# Refining a minibinder against the putative oxidoreductase YjmC

The starting design is a 70-residue minibinder that rests two helices and its N-terminal loop against YjmC, a putative bacterial oxidoreductase.

Target sequence: MLERFRVSDRDCIYIKEKRIRAAVETLFHKMGLDNRGAAAAADVLVKSDLMGVESHGVSNMLRRYIERYQAGTLNPSPEPTIVRETATTASVDGDGGLGIHIGAKMMGIAIEKARRSGMGAVSVSHSGHLGACGYFALQAAEADMIGVCMTGGFSGDNAAHGMVPTFGAQSRLGTNPIAWAAPAKNRAPFLFDVATTQVAGNKLILAERLKAELDPAWIARRDGTPIMEKGLVPEEFFLLPFGGTRENGSHKGYGFGIISAIMCQTLAGSGLQGKSTKWGNGHHFFAAYQIEAFCDLEEFKCNLDEALDRLANTPPAPGHERVIYPGQDEAEEFNKRTEEGIPYHTEVINWFHQIGKELNIAIDLPEQ

Starting design: SKWKREPKRLFAIFMLWYLKWLNTDDPDTKATYRDIMGELLEAIEYEYDPNNPYEEAYYQIAKALYETTR

Computed backbone of the complex, before any changes:
Amino acid sequence: MLERFRVSDRDCIYIKEKRIRAAVETLFHKMGLDNRGAAAAADVLVKSDLMGVESHGVSNMLRRYIERYQAGTLNPSPEPTIVRETATTASVDGDGGLGIHIGAKMMGIAIEKARRSGMGAVSVSHSGHLGACGYFALQAAEADMIGVCMTGGFSGDNAAHGMVPTFGAQSRLGTNPIAWAAPAKNRAPFLFDVATTQVAGNKLILAERLKAELDPAWIARRDGTPIMEKGLVPEEFFLLPFGGTRENGSHKGYGFGIISAIMCQTLAGSGLQGKSTKWGNGHHFFAAYQIEAFCDLEEFKCNLDEALDRLANTPPAPGHERVIYPGQDEAEEFNKRTEEGIPYHTEVINWFHQIGKELNIAIDLPEQ
Amino acid sequence: SKWKREPKRLFAIFMLWYLKWLNTDDPDTKATYRDIMGELLEAIEYEYDPNNPYEEAYYQIAKALYETTR
Repeated sequence: MLERFRVSDRDCIYIKEKRIRAAVETLFHKMGLDNRGAAAAADVLVKSDLMGVESHGVSNMLRRYIERYQAGTLNPSPEPTIVRETATTASVDGDGGLGIHIGAKMMGIAIEKARRSGMGAVSVSHSGHLGACGYFALQAAEADMIGVCMTGGFSGDNAAHGMVPTFGAQSRLGTNPIAWAAPAKNRAPFLFDVATTQVAGNKLILAERLKAELDPAWIARRDGTPIMEKGLVPEEFFLLPFGGTRENGSHKGYGFGIISAIMCQTLAGSGLQGKSTKWGNGHHFFAAYQIEAFCDLEEFKCNLDEALDRLANTPPAPGHERVIYPGQDEAEEFNKRTEEGIPYHTEVINWFHQIGKELNIAIDLPEQ
Repeated sequence: SKWKREPKRLFAIFMLWYLKWLNTDDPDTKATYRDIMGELLEAIEYEYDPNNPYEEAYYQIAKALYETTR
């Protein structure tokens, strides 16, 4: 995270994993999730916080999820239905279930198919926000498989946080993240989880809150023109594909954004029906590849360790302390936060007590 | 999907969130409530029968109110 987006440790309360997990599960129970569903949903958020992926953790997402359950735009008791199936694939109607609620089970189906038949993939429609795609890719890596997870689709013309095509003047895509993971032996697994935009939408929300300046070519004006000067988040903007400008390769980010939209929305059989949304018509894609179907698993893990060691031990360029690979920081942060607790802003803890009072339930977190 | 959302219920919930939006001065909270109203409007648009005059009214009223929250 860029230094200008860091928040002072003085405003944080450190909470142990078990304590925050129990509080999160209590809120999901109150929304109507059963024990397994509440645990599944909480695990996605809490593990994201342990990995330092706060944009998709408790602080940024839990309140939004609770409010959507209260609004009736999410089904707290979904019964996902397999509507099409083969030995290696399933297409699933998510029954209005939140992605963090049902997603681990959907990836579990892909993993089981991969275990039996070498590969497995699951398409999910009629779902809600998925949290961090990397959680589900890592789920497959923890089962000694290659994991893939995508969420997103095609957007309406003026969608908030919508991505324009390269050279485009209207939103056509969501942030459309792609996550990919592979297990190592002694090293942290490779874990790549990125939006196909130049910046993630949640980072712009943080920048507005902190009054932080954006870098050139992160966003575009409403006419699709890249903003090439530093400045605060404007009232109106579109997201650029990663690369920012065509000259710096934005057509590549645009292409990956389309891939995510095809794999999530079009493959599910959904046409352009207004807009794909994270709260009412969400689409996800999960895939797992059985490594043992391709080569000896132990050899794969040893060879990946060697490759990741070579990457991480690359001499850094002037002005940089070290080279890191995707997943390395997340694993380091996970170990640190497991031991020291998770830092939460006092405003987040205050919200837990406010919602607990509103819902007439006890919240076992530090007061004030 | 087996799970269905009635347009009259969605509209009633939309109106509750509109009142919450009216009764807060905090810009971040207003933005959050506006997002929820937008999602409810999309749900109404997906579920309503335009040949049912009450459901058409739910959609048109919610749409008009949502536009005032810019």

Binder I13, W17, I36 and L40 gather around a target helix bearing E67 and A71, with L40 also reaching T73 in the following loop. Binder E39 pairs with target R68, while binder W3 lies against target T73, L74, N75, D95 and G96.

All structures and binding effects described here come from computation rather than experiment. Each variant is compared with the template, meaning the best design so far.

## 1. K2P

Binder K2, in the N-terminal loop, forms a salt bridge with target E79 and a hydrogen bond to its backbone. With proline here, predicted binding is about the same, and the template stays. The variant's pose is uncertain, but the result suggests that the lysine's interactions contribute little.

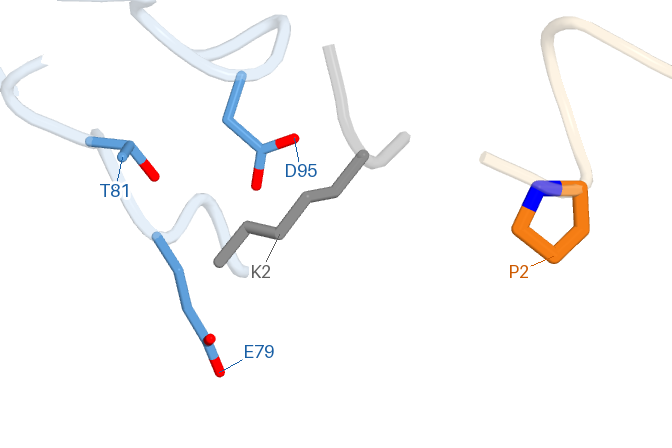
K2P laid onto the earlier pose near target E79, T81 and D95, with the old side chain gray, the new one orange and target residues blue. The close-ups each come from a single predicted structure, whose polar contacts are dashed; the text counts only contacts that most of the models share.

## 2. I36Y

Binder I36, in helix 2, rests against target E67. The tyrosine variant is predicted to bind worse and is dropped. It cannot be placed reliably, though one plausible explanation is that an aromatic ring needs more room than the target helix allows.

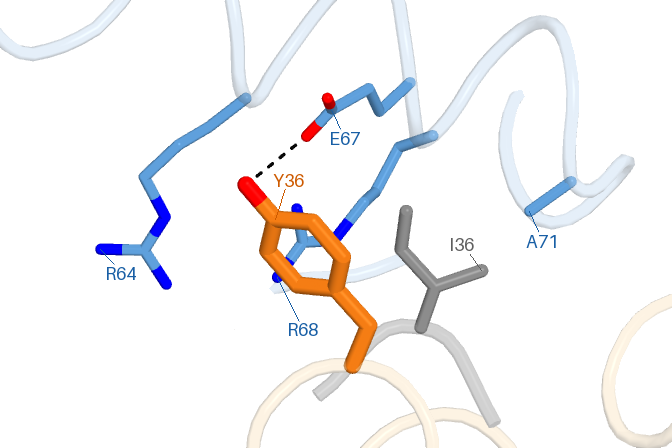
I36Y beside target R64, E67, R68 and A71.

## 3. R5K

Binder R5, in the N-terminal loop, only grazes target G72, T73 and G280. Lysine leaves predicted binding essentially unchanged and is not kept. It lies against G72 and hydrogen-bonds to its backbone, so the two long, positive side chains seem interchangeable in this template.

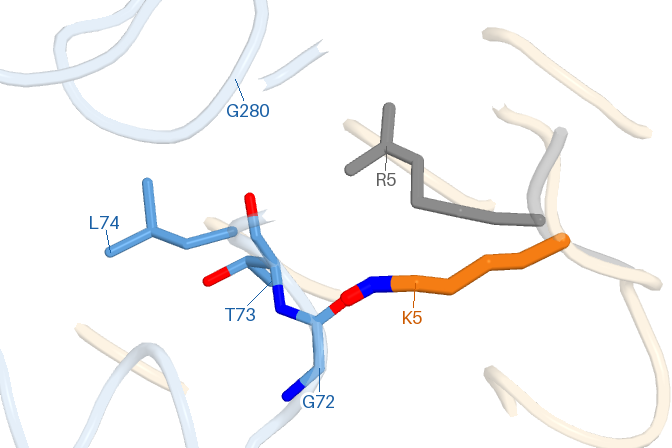
R5K with target G72, T73, L74 and G280.

## 4. S1H

Binder S1 hydrogen-bonds to target D95 and, through its backbone, to D93. The histidine variant comes out level in the prediction, so serine remains. H1 makes no lasting contact, which suggests that bonds at this chain end are dispensable.

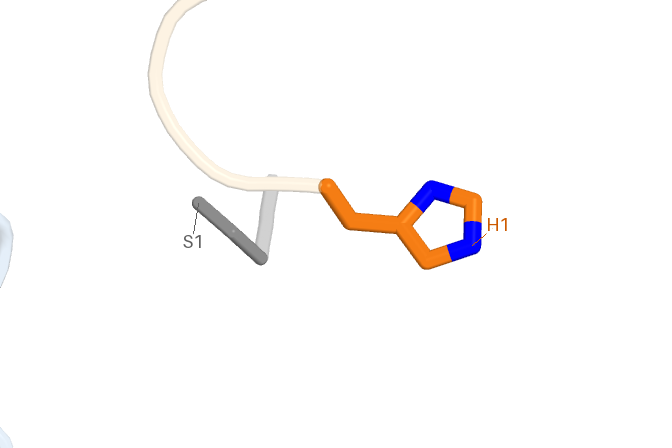
S1H, with the old binder laid onto the new pose and no target residue close enough to draw.

## 5. I36R

This replacement puts arginine in place of the binder isoleucine that leans on target E67. The variant is a poorer predicted binder and is set aside. Its pose is uncertain, so there is no evidence of a salt bridge to E67. As with tyrosine, a larger, more polar side chain may fit badly where compact isoleucine sits.

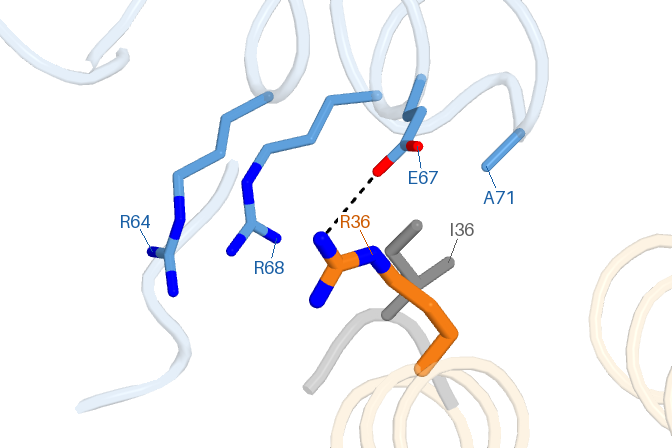
I36R beside target R64, E67, R68 and A71.

## 6. E42L

Binder E42, in helix 2, brushes target loop residues K275 and T277. Leucine makes no appreciable difference to predicted binding, and glutamate stays. No dependable pose emerges, so the contacts cannot explain the result.

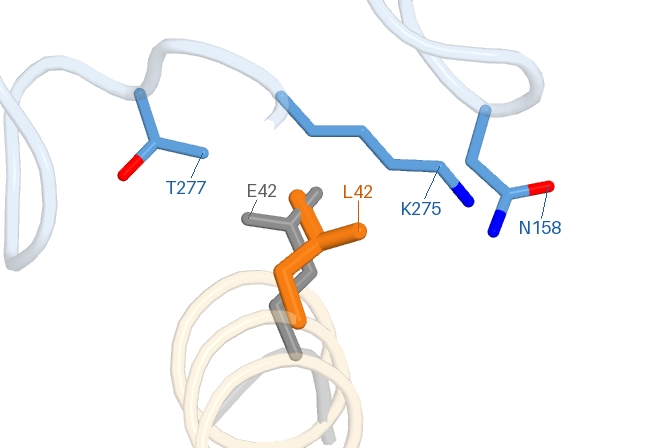
E42L near target N158, K275 and T277.

## 7. L40Y

Binder L40, in helix 2, sits against target A71 and T73, where the helix gives way to a loop. Tyrosine comes out behind in the prediction and is discarded. The pose is unresolved, but the larger ring may crowd this turn.

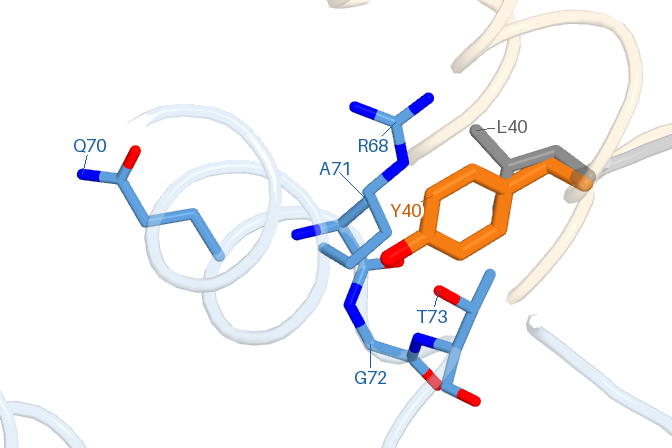
L40Y laid onto the earlier pose, with target R68, Q70, A71, G72 and T73.

## 8. L40S

The same binder leucine, touching target A71 and T73, now becomes serine. This variant is predicted to bind far better and becomes the template.

S40 hydrogen-bonds to the backbone of target A71. Elsewhere, binder R9 and W17 gain hydrogen bonds to the backbones of target G72 and Q70, and binder R5 settles against T73. Binder E39 loses its hydrogen bond and packing with target W279.

The last turn of a helix exposes backbone carbonyls that a hydroxyl can satisfy and leucine cannot. A small residue probably also lets its neighbors seat more closely, which would fit the result with bulky tyrosine.

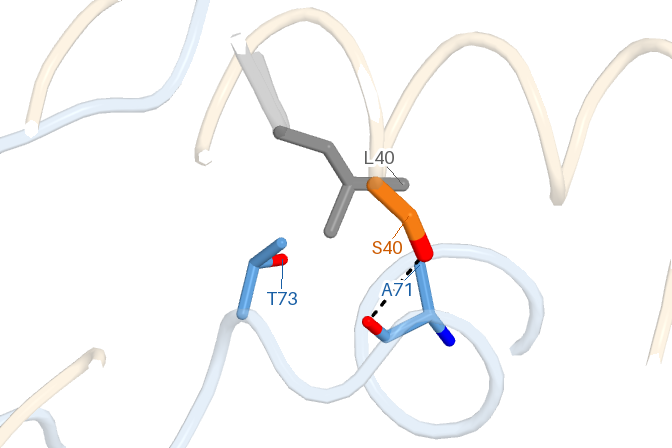
L40S with target A71 and T73.

## 9. E39D

Binder E39, in helix 2, lies against target R68 and forms a salt bridge with it. Shortening it to aspartate is computed to be favorable, and the template now carries L40S+E39D.

D39 keeps both interactions with R68, although it sits near the like charge of target E67. Binder E42 gains its own salt bridge to R68, and binder E45 meets target K275. The shorter acid may leave R68 better placed to pair with E42 as well.

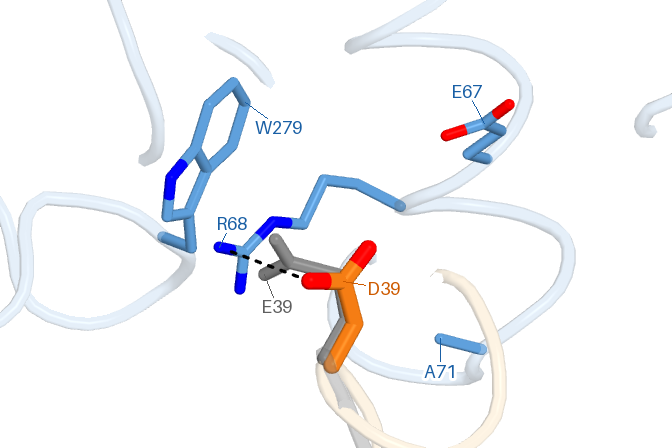
E39D with target E67, R68, A71 and W279.

## 10. D35R

Binder D35, in helix 2, lies close to target E67, negative charge facing negative charge. The arginine variant comes out ahead in the prediction, making the template L40S+E39D+D35R.

R35 forms a salt bridge with E67. Turning repulsion into attraction likely outweighs its proximity to positive target R63. The gain comes despite the loss of contacts between binder S1 and target D93, binder K2 and target E79, and binder E45 and target K275.

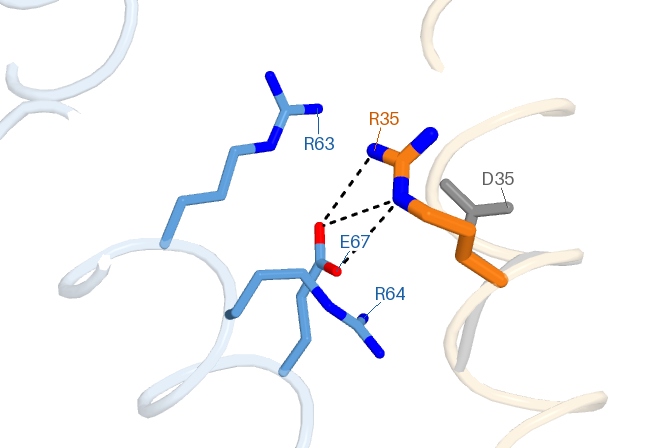
D35R with target R63, R64 and E67.

## 11. K2D

In this template, binder K2 only skims target D95. Aspartate is computed to be unfavorable and is not adopted.

D2 holds no stable contact. Binder W3 loses its backbone hydrogen bond to D95, and binder R5 loses its hold on target T73 and W279, although binder Y46 gains a hydrogen bond to target N281. Since neutral proline was tolerated earlier, the likelier cause is the added negative charge, which may push the loop away from D95.

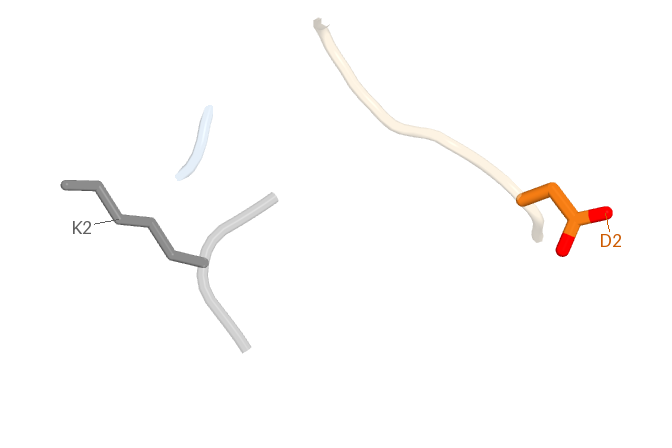
K2D, with the old binder laid onto the new pose and no target residue near enough to show.

## 12. S1A

Binder S1 now makes only glancing contact with target D95. Alanine is neither a better nor a poorer predicted binder, so the template stands. A1 has no persistent partner, again suggesting that the first side chain matters little.

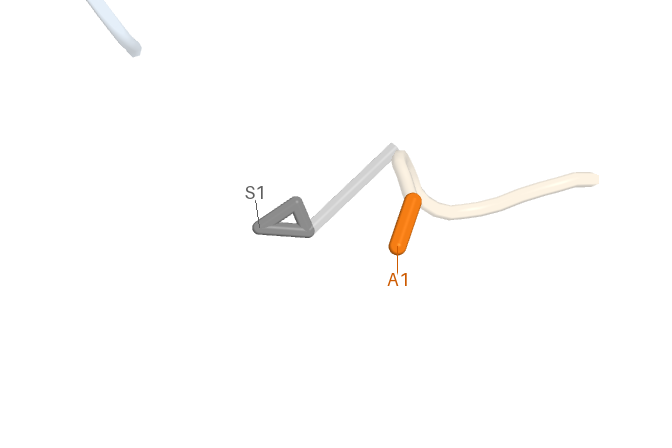
S1A, with no target residue close enough to draw.

## 13. L10V

Binder L10, in helix 1, rests on target G72. Valine is computed to be roughly neutral and is not carried forward. It scarcely reaches target A71 and G72, while binder A43 gains contact with T73, perhaps offsetting the lost packing.

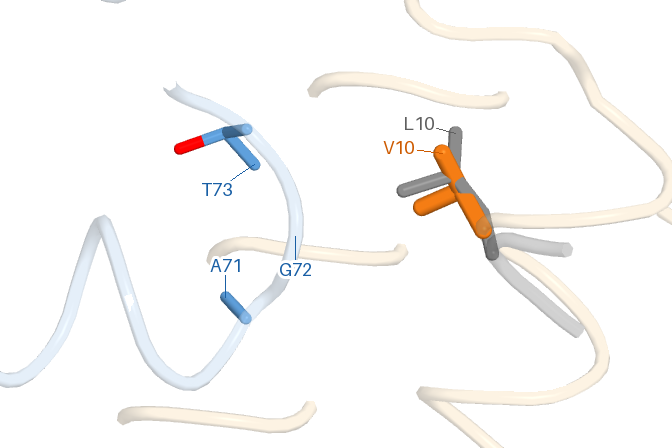
L10V with target A71, G72 and T73.

## 14. R5S

Binder R5 now lies along target T73 and hydrogen-bonds to the backbone of W279. The serine variant is predicted to bind worse, so arginine stays. S5 makes only faint contact with target G72. Together with the earlier tolerance of lysine, this suggests that the position needs reach, and possibly positive charge.

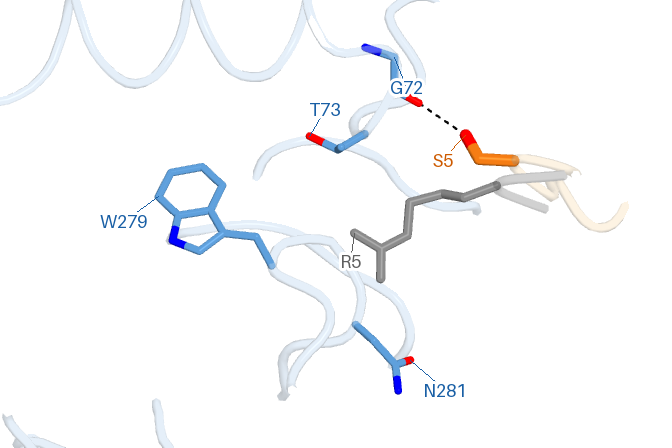
R5S with target G72, T73, W279 and N281.

## The best design and what the target wants

The best design carries D35R+E39D+L40S. It is predicted to bind far better than the starting design, and its interface is modelled with confidence.

Final design: SKWKREPKRLFAIFMLWYLKWLNTDDPDTKATYRRIMGDSLEAIEYEYDPNNPYEEAYYQIAKALYETTR

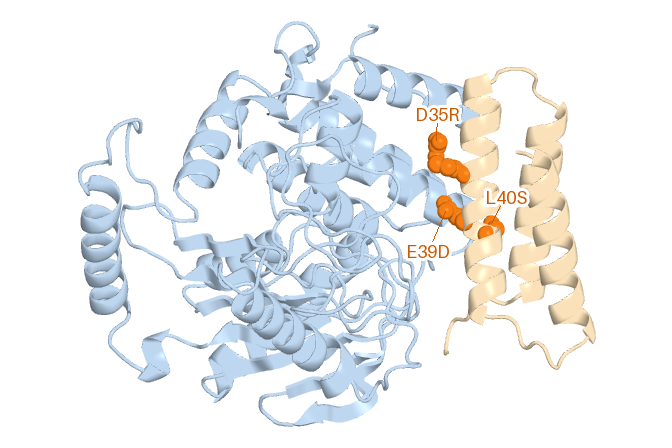
The final complex, with the target pale blue, the binder pale orange and the side chains that differ from the start as orange spheres.

The predictions favor a binder that fits closely around the end of the target helix at Q70, A71 and G72 and offers hydrogen bonds to its backbone. Serine at binder position 40 gives the largest predicted gain, supported by R9 and W17. Compact hydrophobic residues, binder I13 and I36, cover target A71.

Along that helix, the predictions favor complementary charges: arginine at binder position 35 for target E67, and aspartate at 39, joined by E42, for target R68. In the binder's N-terminal loop, they favor a long, basic residue at position 5.

Other modelled contacts were not tested by replacement. Binder W3 lies against target L74, N75, D95 and G96, binder T32 and Y33 bond to target R63 and E358, and binder Y46 and E47 engage target N281.

Position 1 appears permissive, and position 10 accepts valine. The predictions argue against bulk at 40, tyrosine or arginine at 36, aspartate at 2 or 35, and serine at 5.